Designing a nanobody against a streptococcal acetyltransferase

A tryptophan on one of the target's strands is the landmark of this site, which also takes in nearby helices and loops. The target is the [ribosomal protein bS18]-alanine N-acetyltransferase of Streptococcus, and the binder is a 112-residue nanobody. All structures and effects on binding here are computed, and none has been tested experimentally.

Target sequence: MSPLTSQEVYSFLSQVYPSGSPWTEAMIARDLEREDTHFWTVYQGAVLAALCVVQDLAGEQEILQLGVLPAYRGQGLARDLLLSLPGGEPYFLEVRESNQAARRLYESIGFVELGRRPNYYQNPKEDAVLMKGDLHGREDHSGL

Starting nanobody: EVQLVESGGGLVQAGGSLRLSCVASGIIDSSTPLAWYRQPPGNERDWVATITKTKTYYADSVKGRFTVSRDNAKNTLYLQMNSLEPEDTATYYCWDTNNNIWGQGTLVTVSS

Here is the predicted structure of the unmutated complex.
């Protein structure tokens, strides 16, 4: 099996984001080498169909990217990928307030809202919803 | 292409120890996350432990009793299981999460 390459990730993000990849190929190459940053993948055959980028700093895990290629959407791949991540430590993320599909997905696997950051996103300007979740946990549905 | 083969399962009394091995048939990149899951009889497959390049993660039910490790030179993932309890009875699977490759499993039976 070949290691994931920066070119492969860049191509993936360019297809997922309408305005093109939010990260340059050089930024991705640097992140692939970081010990605290992990690229979790779902392949369909030889095609990288879904990607989750997680940064684990001091026992807190931040989801930096989660995406599914357009042709593979609607098949539960994002949910499957999230459920494949390790448990035992909390995950954190930001999501656009208007992104109801992503928020419902995170809520369905136990993420809860912690708060909001006004005008966090641009083009268009929009609040972020901050969320926290524990994966593979059983007892903590309160989320705090 | 790559195959994962678990071994080391068997019958053990409560309080005992076992060490499971998972050998990859091909070279797995040392940064590839590898995981242990288990399926108790009649139940769903549960996450047990994950090892990344720099860190190990454990389910609460096994923390302090189980240790995951890897030997990249041998393409082998290990699960050291101590202080075994009857509820640890399950088929244990190793998993290459990024490539979605599962082993065939090794049965662990813990008797009281």
């Amino acid at each position: 099996m070949s290691p994931l390459t920066s070119q492969e990730v860049y191509s993936f993000l360019s297809q997922v984001y309408p305005s093109g990849s939010p990260w340059t190929e050089a930024m991705i190459a640097r992140d692939l080498e970081r010990e605290d940053t992990h690229f979790w993948t779902v392949y369909q055959g030889a095609v990288l169909a879904a990607l989750c980028v997680v940064q684990d700093l001091a026992g807190e895990q931040e989801i930096l990217q989660l995406g599914v290629l357009p042709a593979y959407r609607g098949q539960g791949l994002a949910r499957d990928l999230l459920l494949s991540l390790p448990g035992g430590e909390p995950y954190f993320l930001e999501v656009r307030e208007s992104n109801q599909a992503a928020r419902r997905l995170y809520e369905s696997i136990g993420f809860v809202e912690l708060g909001r950051r006004p005008n966090y996103y641009q083009n268009p300007k929009e609040d972020a919803v901050l969320m926290k979740g524990d994966l593979h946990g059983r007892e903590d549905h309160s989320g705090l | 292409e790559v195959q994962l083969v678990e071994s080391g399962g068997g019958l053990v009394q409560a309080g005992g120890s076992l060490r499971l091995s998972c050998v990859a048939s091909g070279i797995i990149d040392s940064s590839t996350p590898l995981a242990w899951y288990r399926q108790p009889p009649g139940n769903e497959r549960d996450w047990v432990a994950t090892i990344t390049k720099t860190k190990t993660y454990y389910a609460d039910s096994v923390k302090g009793r189980f240790t995951v490790s890897r030997d990249n030179a041998k393409n082998t993932l290990y699960l050291q299981m101590n202080s075994l309890e009857p509820e640890d009875t399950a088929t244990y699977y190793c998993w290459d999460t990024n490539n979605n490759i599962w082993g065939q499993g090794t049965l662990v039976t813990v008797s009281s």

Numbering runs sequentially along each chain, not by an antibody scheme. Every replacement is made in the nanobody, whose binding loops are CDR1, CDR2 and CDR3. Each round is compared with the parent, the best design so far.

1. Q: With Pro33 to Phe in CDR1 and Thr54 to His in CDR2, does the variant retain less predicted affinity than the parent? A: Yes, far less. The parent's Pro33 rests against target Trp40, while Thr54 only grazes target Glu35 and His38. The variant cannot be placed reliably on the target, and neither replacement can be blamed alone.

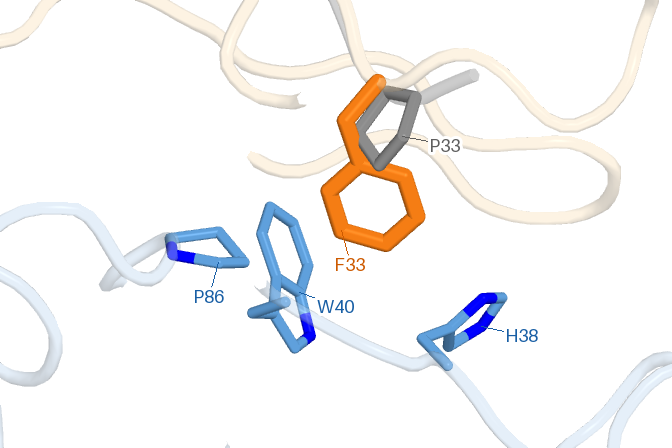
Pro33 to Phe, laid onto the parent's pose, with the old side chain gray, the new one orange and target His38, Trp40 and Pro86 blue. The close-ups each come from a single predicted structure, whose polar contacts are dashed; the text goes by what most predictions agree on, which may be fewer bonds.

2. Q: Would Tyr58 to Lys in CDR2 and Thr97 to Ser in CDR3 be expected to raise or lower binding? A: Lower it sharply, most likely. In the parent, Tyr58 brushes target Gly88, and Thr97 brushes target Trp40, Thr41 and Ser84. Such light contacts do not explain why the variant has no dependable binding mode.

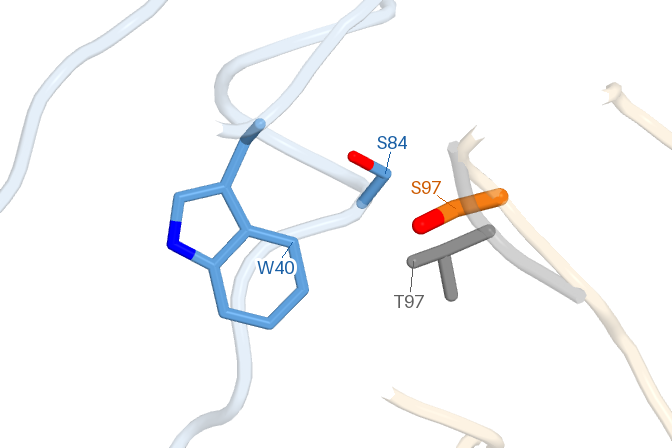
Thr97 to Ser, overlaid on the parent's pose beside target Trp40 and Ser84.

3. Q: Are Pro33 to Val in CDR1 and Lys55 to Gln in CDR2 predicted to strengthen or weaken binding? A: Predicted to weaken it greatly. No convincing complex emerges. Neutral glutamine cannot reproduce Lys55's salt bridges to target Asp56 and Glu89, and valine lacks the rigid proline ring that meets target Trp40. Either change could be responsible.

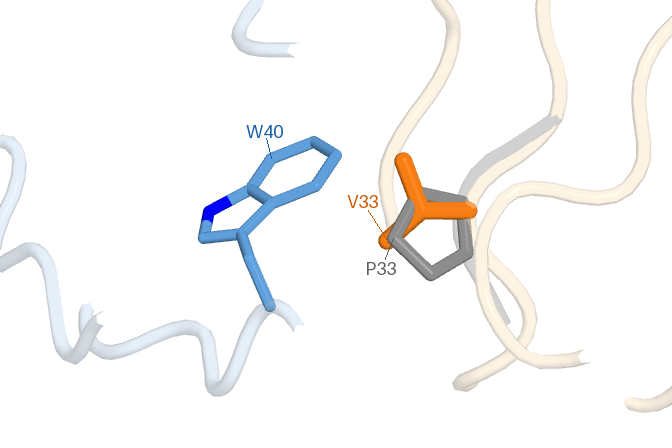
Pro33 to Val, overlaid on the parent's pose beside target Trp40.

4. Q: Gain, loss or no change from Thr52 to Arg in CDR2? A: A large predicted loss. The small threonine lies against target Trp40, whereas the arginine variant finds no reliable placement. A long, positively charged side chain may be hard to accommodate here. The starting design is still the parent.

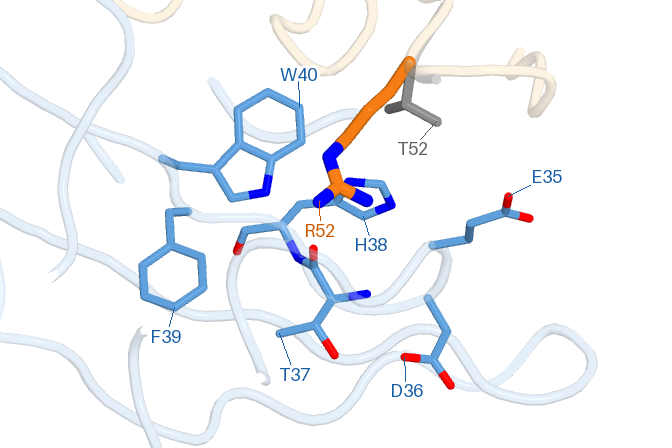
Thr52 to Arg, overlaid on the parent's pose along target Glu35 through Trp40.

5. Q: Does the variant with Asn100 to Leu in CDR3 retain less predicted affinity than the parent? A: No, it holds more. Asparagine makes no lasting contact, but leucine settles against target Val42, plausibly burying nonpolar surface. Hydrogen bonds also appear from framework Tyr37 to the backbone of target Leu83, from binder Trp95 to target Ser84, and between the backbones of binder Asn98 and target Tyr43. This variant becomes the parent.

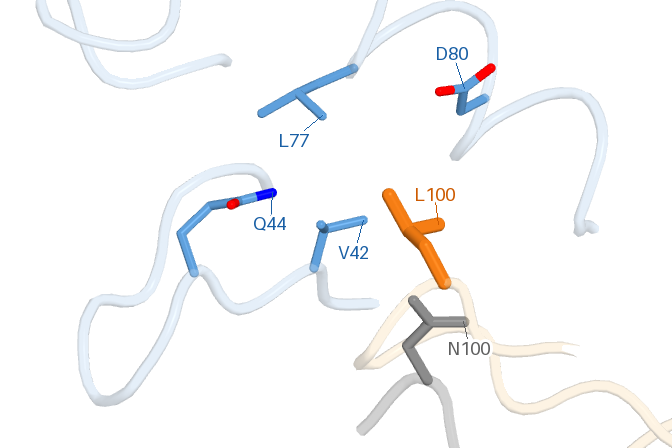
Asn100 to Leu, with target Val42, Gln44, Leu77 and Asp80.

6. Q: Would Trp95 to Thr and Asn98 to Tyr, both in CDR3, be expected to raise or lower binding? A: Most likely lower it, and by a lot. Position 95 loses its hydrogen bond to target Ser84, and binder Thr97 slips off that serine too. Tyr98 keeps the backbone pairing with target Tyr43 but trades a hydrogen bond to target Thr41 for one to the backbone of target Phe39. The two effects cannot be separated.

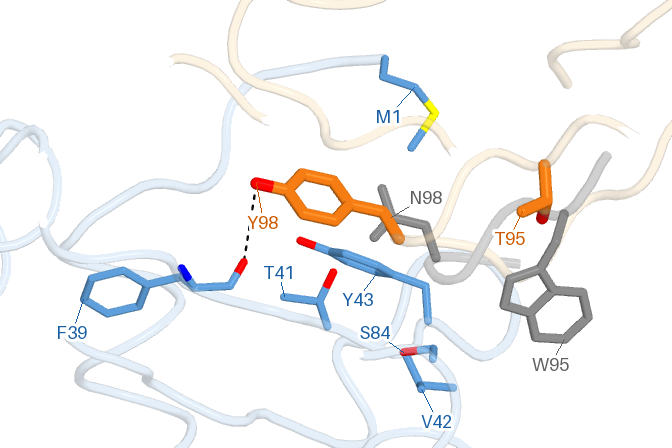
Trp95 to Thr and Asn98 to Tyr, with target Phe39, Thr41, Tyr43 and Ser84.

7. Q: Are Ile27 to Leu in CDR1 and Tyr57 to Arg in CDR2 predicted to strengthen or weaken binding? A: Predicted to weaken it severely. Ile27 only skims target Met1, while Tyr57 leans on target Pro86 and Glu89. The variant's placement is uncertain. Losing the aromatic ring seems the likelier cause, though it is not tested alone.

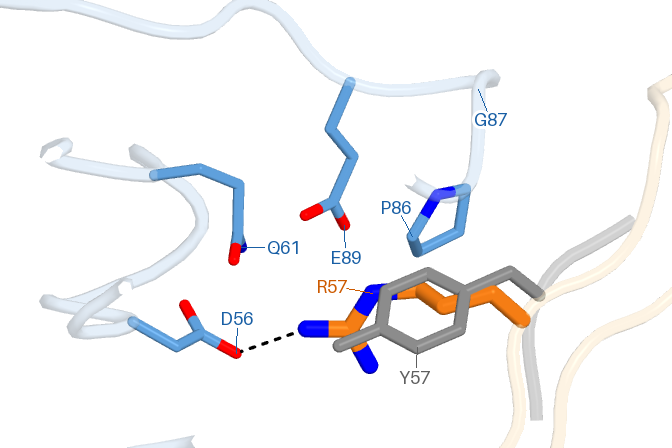
Tyr57 to Arg, with target Asp56, Gln61, Pro86 and Glu89.

8. Q: Gain, loss or no change from Asn99 to Arg in CDR3? A: Essentially no predicted change. Asparagine grazes target Met1, and arginine grazes both Met1 and Tyr43 of the target. The position appears peripheral, and the parent stays.

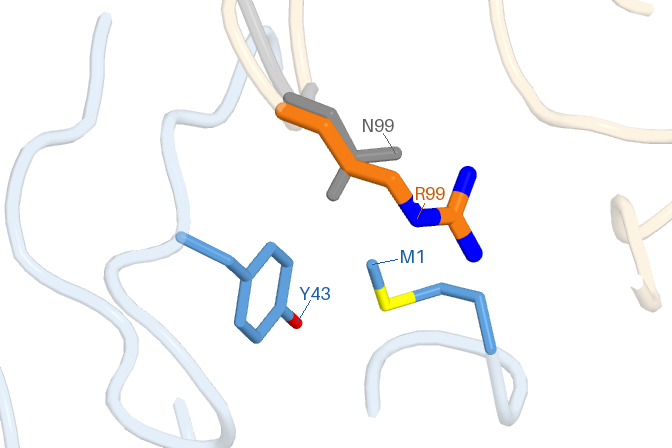
Asn99 to Arg, with target Met1 and Tyr43.

9. Q: Does the Leu100 to Phe variant retain less predicted affinity than the parent? A: Yes, it retains less. Phenylalanine keeps leucine's contact with target Val42 and also reaches target Asp80 and Leu81, but binder Trp95 loses its hydrogen bond to target Ser84. The ring may nudge CDR3 out of position, so touching more of the target need not help.

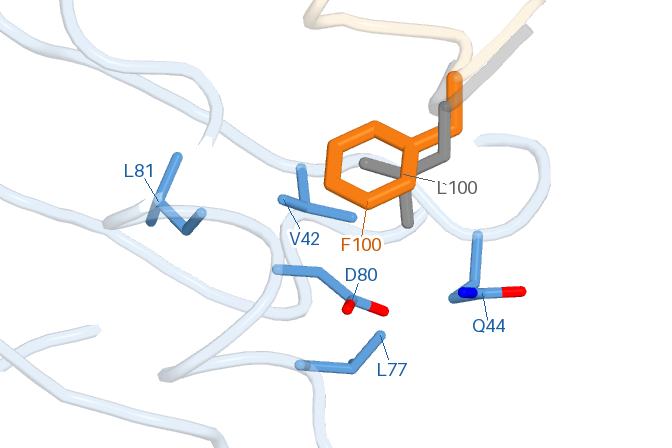
Leu100 to Phe, with target Val42, Asp80 and Leu81.

10. Q: Would Thr97 to Ile in CDR3 be expected to raise or lower binding? A: Neither; it would likely leave binding about the same. Isoleucine keeps the contact with target Ser84 and adds target Trp40, which binder Thr50 now meets too. A nonpolar side chain should suit that ring, yet no clear benefit follows, and the replacement is set aside.

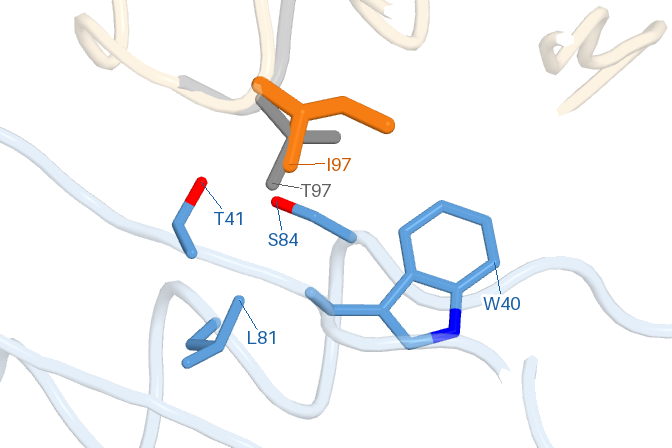
Thr97 to Ile, with target Trp40, Thr41, Leu81 and Ser84.

11. Q: Are Trp95 to Gln and Leu100 to Trp predicted to strengthen or weaken binding? A: Neither; predicted binding stays about the same. Gln95 gives up the hydrogen bond to target Ser84, and framework Tyr37 loses hold of target Leu83 and His136. Trp100, however, spreads across target Val42, Asp80, Leu81 and Ser84 and hydrogen-bonds to the backbone of target Thr41. Gains and losses may cancel, and the parent stays.

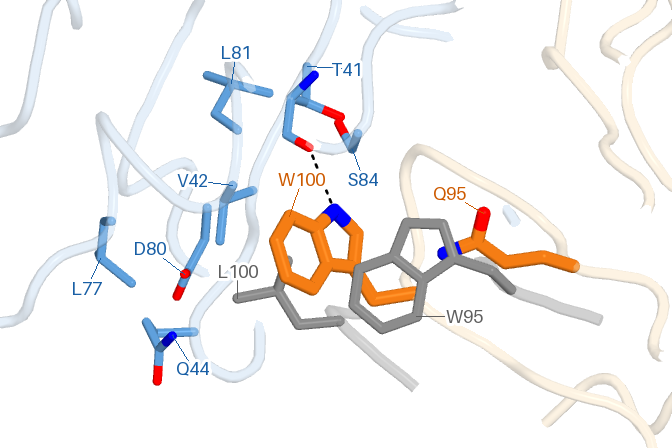
Trp95 to Gln and Leu100 to Trp, with target Thr41, Val42, Asp80, Leu81 and Ser84.

12. Q: Gain, loss or no change from Thr52 to Gln in CDR2 with Asn99 to Arg in CDR3? A: A predicted gain. Gln52 stays against target Trp40, and its longer, neutral side chain allows a hydrogen bond to the backbone of target Phe39. Arg99 now rests on target Met1. Binder Thr50 and Tyr57 close on Trp40, although binder Lys55 loses its salt bridge to target Glu89. Since Arg99 alone changes little in round 8, Gln52 or the combination probably accounts for the gain. Both are carried forward.

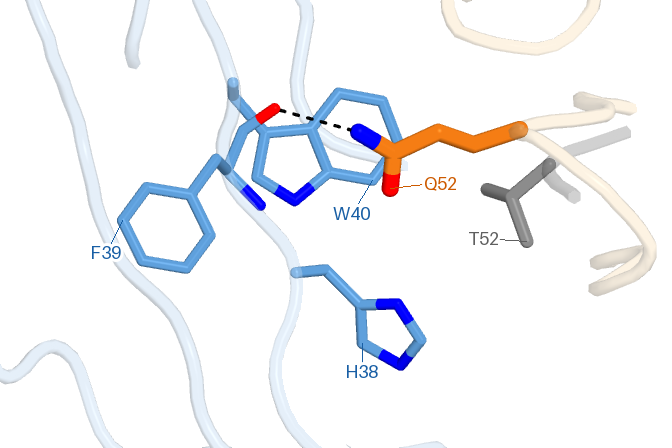
Thr52 to Gln, with target His38, Phe39 and Trp40.

13. Q: With Arg99 to Ile and Leu100 to Tyr, does the variant retain less predicted affinity than the parent? A: Yes, much less. Ile99 still meets target Met1, but Tyr100 keeps only Val42 of leucine's target partners, Val42 and Asp80. The nanobody shifts, so that its Trp95 and Thr97 leave target Ser84 and its Tyr57 leaves target Trp40. New hydrogen bonds from binder Lys53 to the target backbone at Arg34 and Thr37 apparently do not compensate. Neither replacement is isolated.

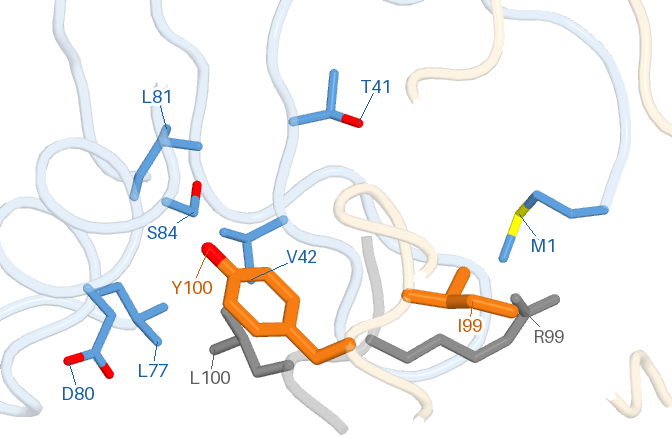
Arg99 to Ile and Leu100 to Tyr, with target Met1, Val42, Asp80 and Ser84.

14. Q: Would Leu100 to Lys be expected to raise or lower binding? A: Lower it steeply, most likely. Leucine sits against target Val42 and Asp80, while the lysine variant yields no trustworthy complex. Despite the nearby aspartate, burying a charge beside the target's valine and leucines is probably too costly.

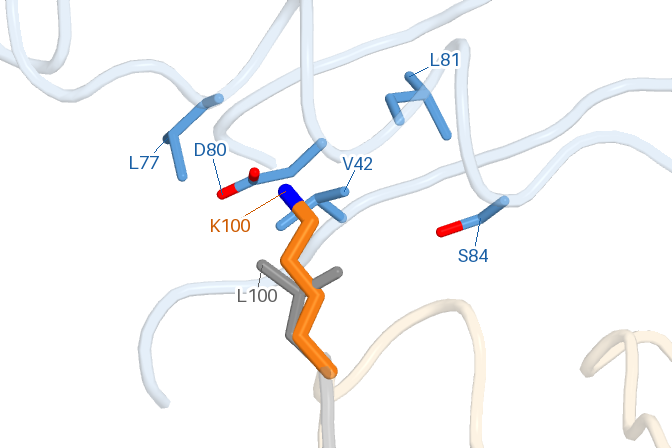
Leu100 to Lys, overlaid on the parent's pose near target Val42, Leu77, Asp80 and Leu81.

15. Q: Are Ser31 to Ile in CDR1 and Thr97 to Ile in CDR3 predicted to strengthen or weaken binding? A: Predicted to strengthen it. Ile31 makes a nonpolar contact with target Pro3, which serine hardly reaches, and Ile97 again spans target Trp40 and Ser84. Round 10 suggests that Ile97 does little alone, but the parent has since changed, so the credit cannot go to Ile31 with certainty. Both are carried forward.

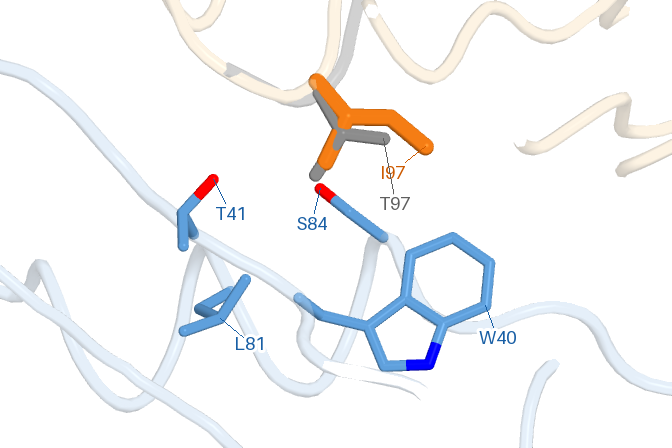
Thr97 to Ile, beside target Trp40, Thr41, Leu81 and Ser84.

16. Q: Gain, loss or no change from Pro33 to Met with Leu100 to Met? A: A predicted loss. Met33 preserves the contact with target Trp40, and Met100 adds target Leu81 to Val42 and Asp80. Binder Asn98 gains a hydrogen bond to the backbone of target Thr41 but no longer leans on target Tyr43. The contacts offer no clear explanation, though methionine's flexibility may carry a cost. The parent stays.

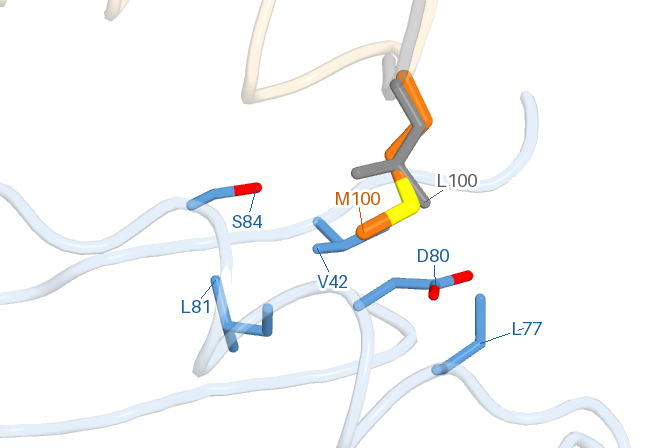
Leu100 to Met, with target Val42, Asp80 and Leu81.

The best design comes from round 15 and is predicted to bind far better than the start. It combines Ser31 to Ile, Thr52 to Gln, Thr97 to Ile, Asn99 to Arg and Asn100 to Leu.

Final nanobody: EVQLVESGGGLVQAGGSLRLSCVASGIIDSITPLAWYRQPPGNERDWVATIQKTKTYYADSVKGRFTVSRDNAKNTLYLQMNSLEPEDTATYYCWDINRLIWGQGTLVTVSS

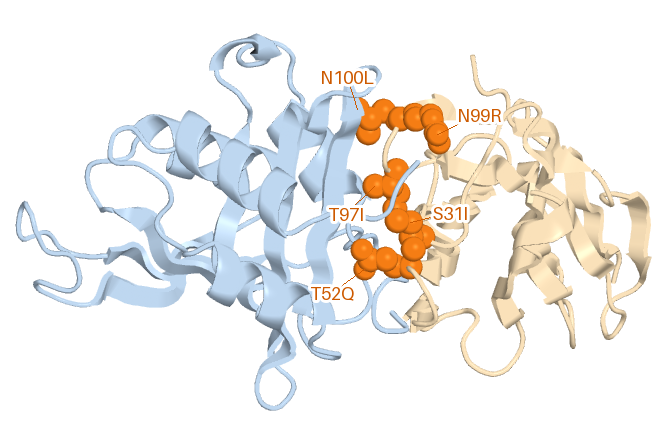
The whole final complex, with the target pale blue, the binder pale orange and the side chains that differ from the start as orange spheres.

The predictions favor a binder that surrounds target Trp40, here with Pro33, Thr50, Gln52, Tyr57 and Ile97. Uncharged hydrogen bonds flank this cluster, from Gln52 to the backbone of target Phe39, Asn98 to target Thr41 and Tyr43, Trp95 to target Ser84, and Tyr37 to the backbone of target Leu83. Nonpolar contacts extend it, with framework Trp47 on target Pro86, Gly87 and His136, and Ile31 on target Pro3. The clearest single preference is for a medium-sized hydrophobic side chain, leucine, at binder position 100 against target Val42. Tryptophan there only breaks even, in combination with Gln95.

The predictions disfavor arginine at binder position 52 and lysine or phenylalanine at 100. Replacing binder Pro33, Tyr57 or Asn98 also looks risky, although that evidence comes only from paired replacements.